Antibody substitutions against the Rv3235 family protein from Leucobacter

Target sequence: MVNASRKLQGATENPPVPSLTHASMSKEGAHTAQQESQQTPSTLTIRTLALNAVEAVHGIRPLEQLSRYVTGEVFERLLLQRSLRRDRKAVYRDERRIVPLPGRIVSSMPHPGKIHAAVVMHTGERSFAVVLRLEKIESRWRATELAIL

Starting Fv, numbered sequentially along each chain: VH: DVQLQESGPSLVKPSQTLSLTCSVTGDSITNNFWSWIRKFPGNRLEYMGYVYHDGRTRYNPSLKSRISITRDTSKNQYYLDLNSVTTEDTATYYCANRFGYYWGQGTLVTVSA VL: DIVLTQSPATLSVTPGNSVSLSCRASQSVIGLLHWYQQKSHESPRLLIKFADELVSGIPSRFSGSGSGTDFTLSINSVETEDFGMYFCQQLLGKPMTFGGGTKLEIK

Modelled complex:
């Protein structure tokens, strides 16, 4: 289970400014659900989602664990990719298990409420990228695009 | 534990709209994909459609002109509306998540004059 | 629509014996196939996901195999609680579809 993702998802408050320095300015109560619901995911959360997607496609993690973090289209694509990979694995009798490890992440917010990210993934002998686009949908940041390159 | 419970009428007249509710407990409906499935007399199952957690729907083409699946996230419920029913819509209706891990107990709906 | 043909329609078996249930798809579903059990007056229960993955909590006497168009559910040493209907479901096509079912009954 991805602990970092869970810690950041569902956060509905902005970690901001004014509350502390001078609590006399008391806007913390007003930081409120709106601010939390607008918090962007951390780079750790994004890297963890990318890792979990790779793990799911390789059969290491139940794909169902991703359902709340991706759109339906992304989920269906991952499901197909997983099934095709299992079919190839059976044909070539590939028994190797991989242990993917996330590496560097590059992310940007080209528009408010939209994040583009690329996460490098390492499997010992090769590296590849996971490219994601995230948007807030139904009070949760979800991957609207996720490609394992 | 996630649990699903169907509710709604057990008898509907032809040409009316069949409306059912699925109440979900144990998790938010925004965390899964939710479906309606029906079982006809004679043990034939039909997948009616489902709704993604983003509100988009996928319907069985045979029902496309008559079916609507909607949600109310504040009540943690989702709904089936099937318009213009005939006696051939008599079936046991189930709510379930898309991947079949969670099912309601089913509710028999009879369409009869 | 992808048609799933289950055979036999009815299978009579003495408890303790093993059985195999067939599900054949009209076109490849590449392994996107689930197996369900449904006993009288109960809702369906997922047994096998994705052709061959046993669902947590399901007895290990159940297993699934196959890919493409031909799939098999096997029950090793049938127990009295195993009698009932068995359905396959494919998840690739639009719409998703079910097989017509196999009734497993006591001989």
């Amino acid at each position: 289970m991805v602990n970092a993702s869970r810690k950041l998802q569902g956060a509905t408050e902005n970690p901001p400014v004014p509350s502390l320095t001078h609590a006399s300015m008391s806007k913390e109560g007003a930081h409120t659900a709106q601010q939390e619901s607008q918090q962007t995911p951390s780079t750790l959360t994004i890297r963890t989602l990318a890792l979990n997607a790779v793990e799911a496609v390789h059969g290491i993690r139940p794909l169902e664990q991703l359902s709340r973090y991706v759109t339906g289209e992304v989920f269906e694509r991952l499901l197909l990719q997983r099934s095709l990979r299992r079919d190839r694995k059976a044909v070539y009798r590939d028994e190797r298990r991989i242990v993917p490890l996330p590496g560097r992440i590059v992310s940007s917010m080209p528009h408010p409420g939209k994040i583009h990210a690329a996460v490098v993934m390492h499997t010992g002998e090769r590296s590849f990228a996971v490219v994601l686009r995230l948007e807030k949908i139904e009070s949760r940041w979800r991957a609207t695009e996720l490609a394992i390159l | 534990d996630v649990q699903l419970q169907e509710s709604g009428p057990s008898l509907v007249k032809p040409s009316q709209t069949l409306s059912l509710t699925c109440s979900v407990t144990g998790d938010s409906i925004t965390n899964n994909f939710w479906s309606w499935i029906r079982k006809f007399p004679g043990n034939r199952l039909e997948y009616m459609g489902y709704v993604y957690h983003d509100g988009r729907t996928r319907y069985n083409p045979s029902l496309k002109s008559r079916i609507s699946i909607t949600r109310d996230t504040s009540k943690n419920q989702y709904y089936l509306d099937l318009n213009s029913v005939t006696t051939e819509d008599t079936a046991t209706y189930y709510c379930a998540n898309r991947f079949g891990y969670y099912w309601g107990q089913g509710t028999l709906v009879t369409v009869s004059a | 629509d992808i048609v799933l043909t289950q055979s036999p329609a009815t299978l009579s078996v003495t408890p303790g014996n093993s059985v195999s249930l067939s599900c054949r798809a009209s076109q490849s579903v590449i392994g996107l196939l689930h197996w369900y059990q449904q006993k009288s007056h109960e809702s369906p229960r997922l047994l096998i996901k994705f052709a061959d993955e046993l669902v947590s909590g399901i007895p290990s006497r159940f297993s699934g195999s196959g890919s493409g168009t031909d799939f098999t559910l096997s029950i090793n040493s049938v127990e009295t609680e195993d009698f009932g209907m068995y359905f396959c479901q494919q998840l690739l096509g639009k719409p998703m579809t079910f097989g017509g079912g196999t009734k497993l009954e006591i001989k």

All structures and changes in binding here are predicted, not measured.

1. The first round pairs heavy Tyr52Ser (CDR-H2) with light Leu32His (CDR-L1). The tyrosine rests on target Gly72, the leucine on target Leu79 and Ser83. If both substitutions are made, binding is likely to be poorer. No reliable pose emerges, but removing a ring and putting a polar group against a leucine could each cost hydrophobic contact.

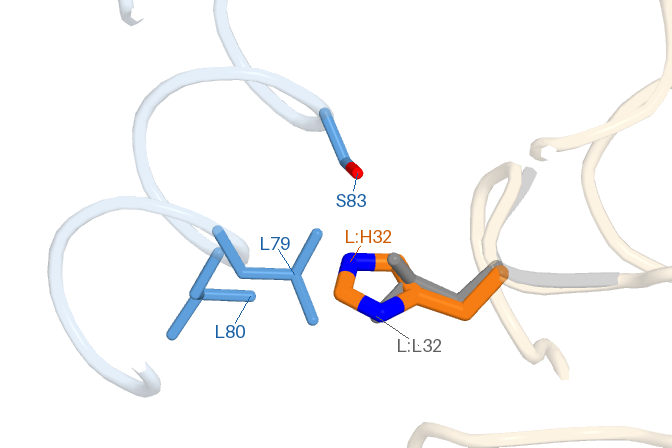
Light Leu32His is overlaid on the earlier pose near target Leu79, Leu80 and Ser83, with the old side chain gray, the new one orange and the target blue. Each close-up shows one of several predicted models, with close polar atoms joined by dashes; the description keeps to bonds found in a majority of the models.

2. Heavy Asp27Val and Phe33Tyr both alter CDR-H1, where Asp27 forms a salt bridge with target Arg68 and Phe33 contacts target Ser67, Gly72 and Phe75. This variant probably binds much less strongly. Its pose is uncertain. Valine cannot pair with arginine, and the added hydroxyl may crowd a snug site.

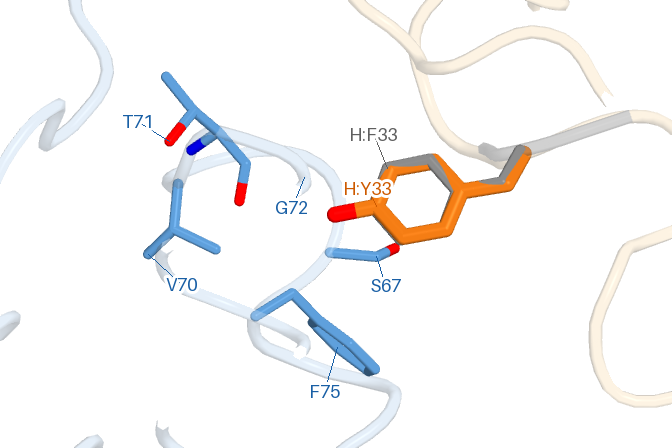
Heavy Phe33Tyr is overlaid on the earlier pose beside target Ser67, Gly72 and Phe75.

3. Light Asp52Ser and Glu53Asp change the CDR-L2 acids. Asp52 pairs with target Arg86, and Glu53 with both Arg82 and Arg86. The change seems to do little to predicted binding. In a shifted pose, Ser52 hydrogen-bonds to Arg86 and Asp53 keeps the salt bridges, so one acid may suffice here.

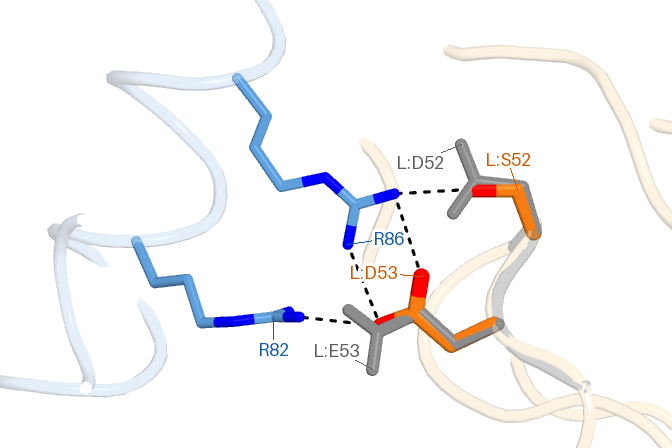
Light Asp52Ser and Glu53Asp appear in the new pose with target Arg82 and Arg86.

4. Next come heavy Asp54Glu (CDR-H2) and light Gly31Met (CDR-L1). Asp54 only grazes target Thr71, Ile137 and Glu138, and Gly31 has no lasting contact. Relative to the starting design, the pair is likely beneficial for binding, and it becomes the current lead. Glu54 lies against Ile137 and Glu138, with a backbone hydrogen bond to the latter. Met31 contacts target Arg86 and makes a backbone hydrogen bond to Ser83. Longer side chains plausibly fill unused space, although the pose shifts and heavy His53 loses contacts.

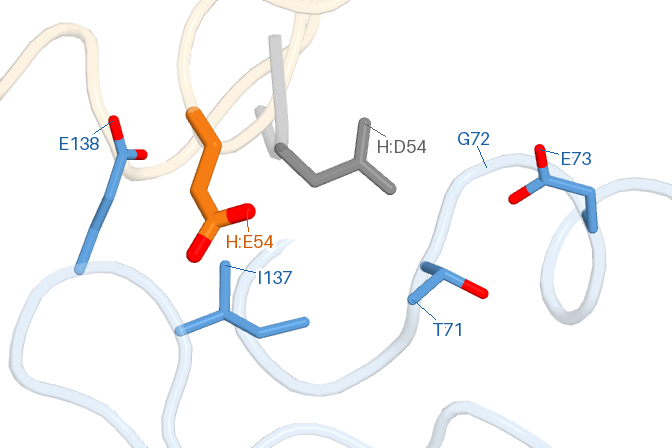
Heavy Asp54Glu is shown near target Thr71, Ile137 and Glu138.

5. Heavy Gly55Ala (CDR-H2) replaces a residue that just brushes target Glu138, while light Ile30Leu (CDR-L1) replaces one lying on target Ser83 and Leu84. The pair is expected to leave binding as is, and is not kept. The pose moves, but both positions retain their partners, as suits such conservative substitutions.

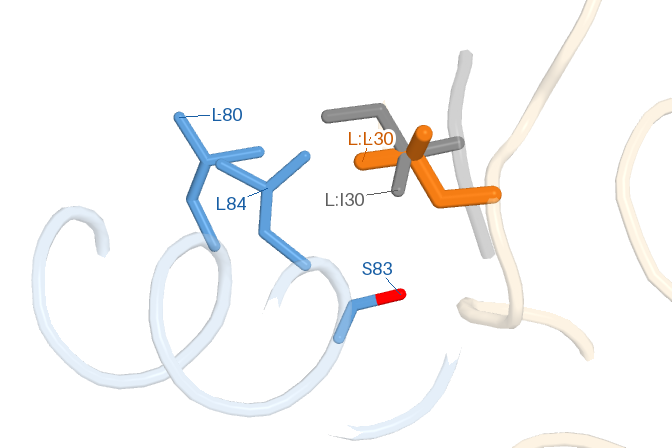
Light Ile30Leu is shown beside target Leu80, Ser83 and Leu84.

6. This round combines heavy Asn31Lys (CDR-H1) with light Leu32Ile. Asn31 touches target Arg68 and has a backbone hydrogen bond to Ser67, while Leu32 sits on target Leu79 and Ser83. With both made, binding is likely to be poorer. Lys31 hardly reaches Ser67, and Ile32 trades Leu79 for Leu80 as the pose shifts. Repulsion between lysine and Arg68 could be responsible, as could isoleucine's different branching.

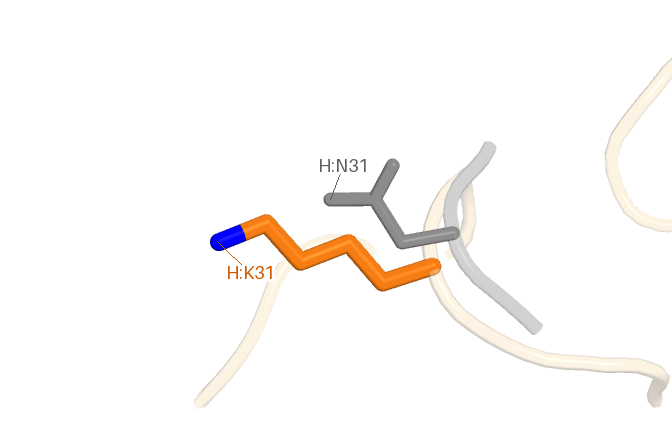
Heavy Asn31Lys appears in the new pose, with no target residue close enough to draw.

7. Heavy Glu54His and light Met31Tyr revisit the positions touching target Ile137 and Glu138, and target Ser83 and Arg86, respectively. The variant probably binds about as strongly, so the current lead stays. Both residues keep their contacts and backbone hydrogen bonds, and Tyr31 also reaches target Asp87. Having some bulk may matter more here than the exact chemistry.

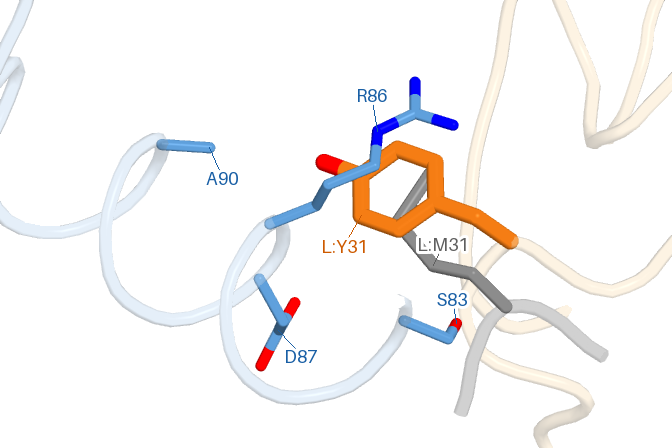
Light Met31Tyr is shown with target Ser83, Arg86 and Asp87.

8. Heavy Phe33Ile removes the ring lying on target Gly72 and Phe75, and light Asp52Thr removes an acid paired with target Arg86. The change seems to make little difference to predicted binding and is dropped. Ile33 still meets Phe75, and Thr52 hydrogen-bonds to Arg86. The shifted pose also loses heavy Asp27's salt bridge, which suggests, without proving it, that Phe33Tyr contributes to the loss in round 2.

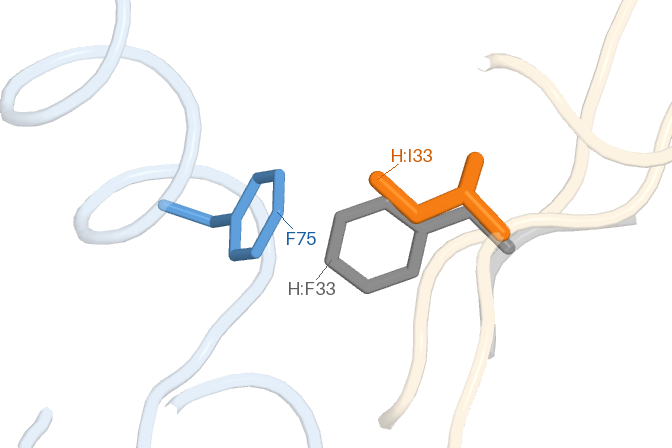
Heavy Phe33Ile appears in the new pose against target Phe75.

9. Heavy Arg98Lys (CDR-H3) alters the salt-bridge partner of target Glu76, and light Ile30Leu again alters the contact with target Ser83 and Leu84. Relative to the current lead, the pair is likely neutral for binding and is not adopted. Lys98 keeps the bridge and Leu30 keeps the packing, so either positive side chain apparently serves Glu76.

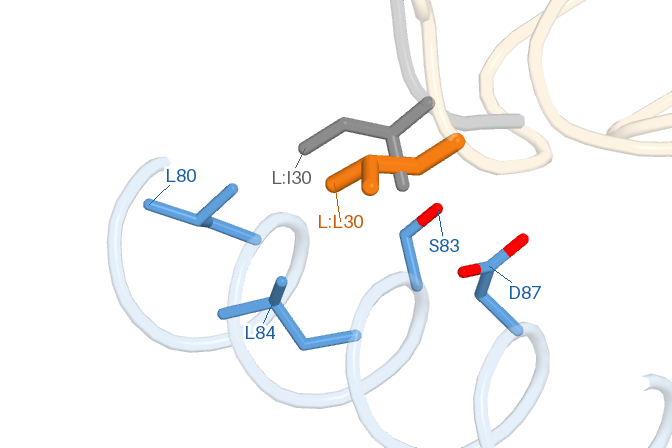
Light Ile30Leu is shown among target Leu80, Ser83, Leu84 and Asp87.

10. Light Ile30Val and Leu32Phe change the CDR-L1 residues covering target Leu79, Ser83 and Leu84. Together they are expected to weaken binding sharply. There is no dependable pose to inspect, but valine may leave a gap, and phenylalanine may be too large to sit against this helix.

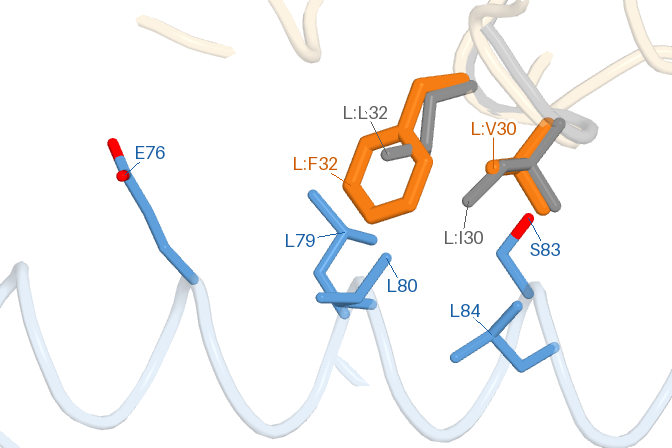
Light Ile30Val and Leu32Phe are overlaid on the earlier pose near target Leu79, Ser83 and Leu84.

11. Light Leu32Phe, at target Leu79 and Ser83, now comes with heavy Thr30Val (CDR-H1). Thr30 touches target Glu138 and has a backbone hydrogen bond to Arg142. If these are made, binding is likely to be far poorer. Val30 keeps only the backbone bond. Phe32 adds target Leu80, but the pose shifts, and heavy Asn31, heavy Tyr52 and light Met31 lose hydrogen bonds. Phe32 is common to this round and the last, making it the main suspect, though it is never tested alone.

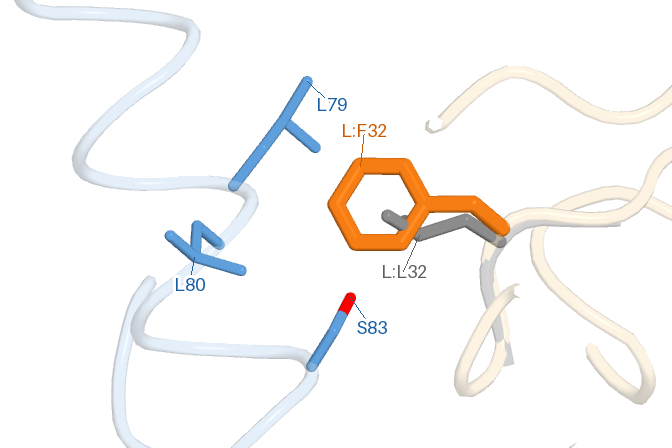
Light Leu32Phe appears in the new pose with target Leu79, Leu80 and Ser83.

12. Heavy Tyr50Trp (CDR-H2) replaces a residue hydrogen-bonded to target Glu76, and light Asp52Tyr replaces a salt-bridge partner of target Arg86. The variant probably binds far less strongly. In the altered pose, Trp50 has no stable contact and Tyr52 merely leans on Arg86. Since serine and threonine are tolerated at light 52, the lost bond to Glu76 or the extra bulk is a likelier cause than the lost charge.

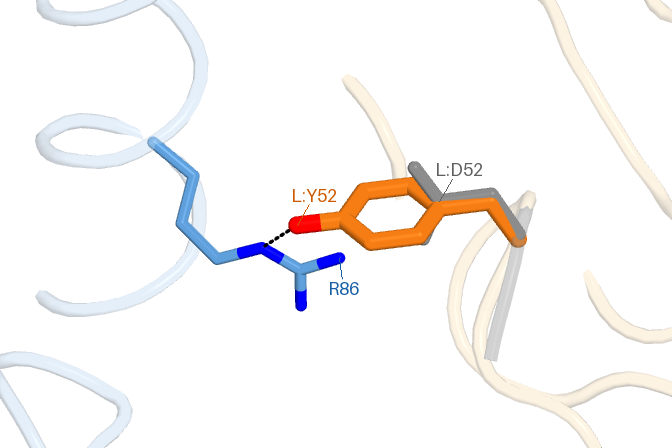
Light Asp52Tyr appears in the new pose beside target Arg86.

13. Heavy Asn31Gln changes the contact with target Ser67 and Arg68, while heavy Arg56Met (CDR-H2) changes the salt-bridge partner of target Glu73. This seems to do little to predicted binding, and the current lead stands. Gln31 hydrogen-bonds to Arg68, and Met56 rests against Glu73. That bridge may be dispensable, or offset by heavy His53 regaining hydrogen bonds to the target backbone.

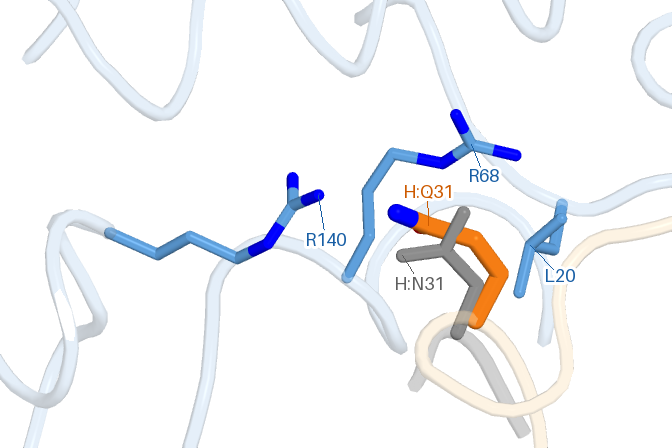
Heavy Asn31Gln appears in the new pose with target Leu20, Arg68 and Arg140.

14. Heavy Phe99Pro (CDR-H3) is paired with light Leu92Phe (CDR-L3). Phe99 covers target Phe75 and Leu79, whereas Leu92 only skims target Leu80. Relative to the current lead, the pair is likely very detrimental to binding. The pose moves, and Phe92 settles on Leu80 while Pro99 makes no lasting contact. Proline may uncover the hydrophobic patch and distort the loop.

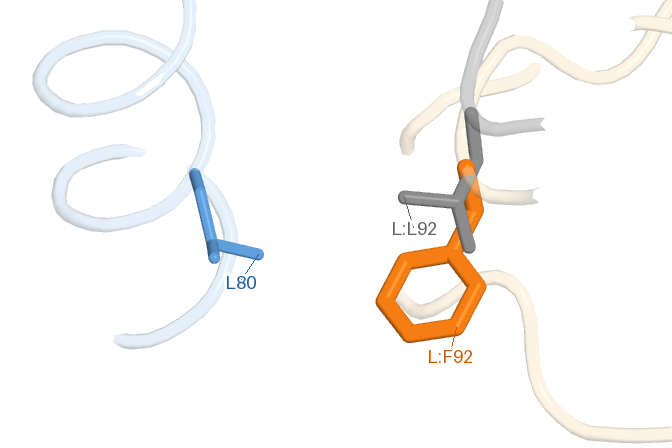
Light Leu92Phe is shown next to target Leu80.

15. Heavy Asn31Asp and Phe99Leu alter the residues facing target Ser67 and Arg68, and target Phe75 and Leu79, respectively. They are expected to improve binding, and this variant becomes the current lead. Asp31 keeps the old contacts and adds salt bridges to target Arg68, Arg140 and Arg142. In the shifted pose, Leu99 contacts target Phe75 and Glu64. An acid among arginines is an attractive explanation, consistent with the lysine and glutamine rounds, but Leu99 may contribute too.

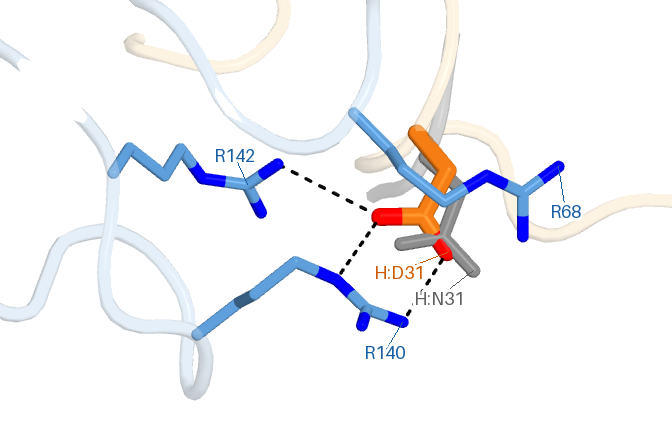
Heavy Asn31Asp is shown with target Arg68, Arg140 and Arg142.

The best design carries heavy Asn31Asp, Asp54Glu and Phe99Leu, plus light Gly31Met. It is predicted to bind far better than the start, with moderate confidence in the modelled interface.

Final sequence: VH: DVQLQESGPSLVKPSQTLSLTCSVTGDSITDNFWSWIRKFPGNRLEYMGYVYHEGRTRYNPSLKSRISITRDTSKNQYYLDLNSVTTEDTATYYCANRLGYYWGQGTLVTVSA VL: DIVLTQSPATLSVTPGNSVSLSCRASQSVIMLLHWYQQKSHESPRLLIKFADELVSGIPSRFSGSGSGTDFTLSINSVETEDFGMYFCQQLLGKPMTFGGGTKLEIK

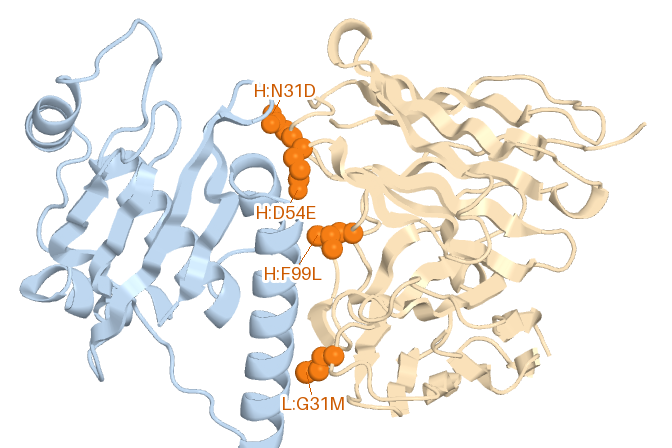
The final complex shows the target in pale blue, the binder in pale orange and the substituted side chains as orange spheres.

So what does this target want? Because substitutions come in pairs, single-position preferences are inferences. The predictions favor acids facing its arginines: heavy 31 at Arg68, Arg140 and Arg142, and light 53 at Arg82 and Arg86, supported by a small polar or acidic residue at light 52. For target Glu76, they favor tyrosine at heavy 50 and a positive charge at heavy 98.

Target Phe75, Leu79 and Leu84 suit well-fitted hydrophobic residues: phenylalanine or isoleucine at heavy 33, leucine or phenylalanine at heavy 99, leucine at light 32, and isoleucine or leucine at light 30. Heavy 54 and light 31 appear to reward side chains long enough to reach the target.

The predictions argue most consistently against replacing light Leu32. Also best avoided are lysine at heavy 31, tyrosine at heavy 33, tryptophan at heavy 50, serine at heavy 52 and proline at heavy 99.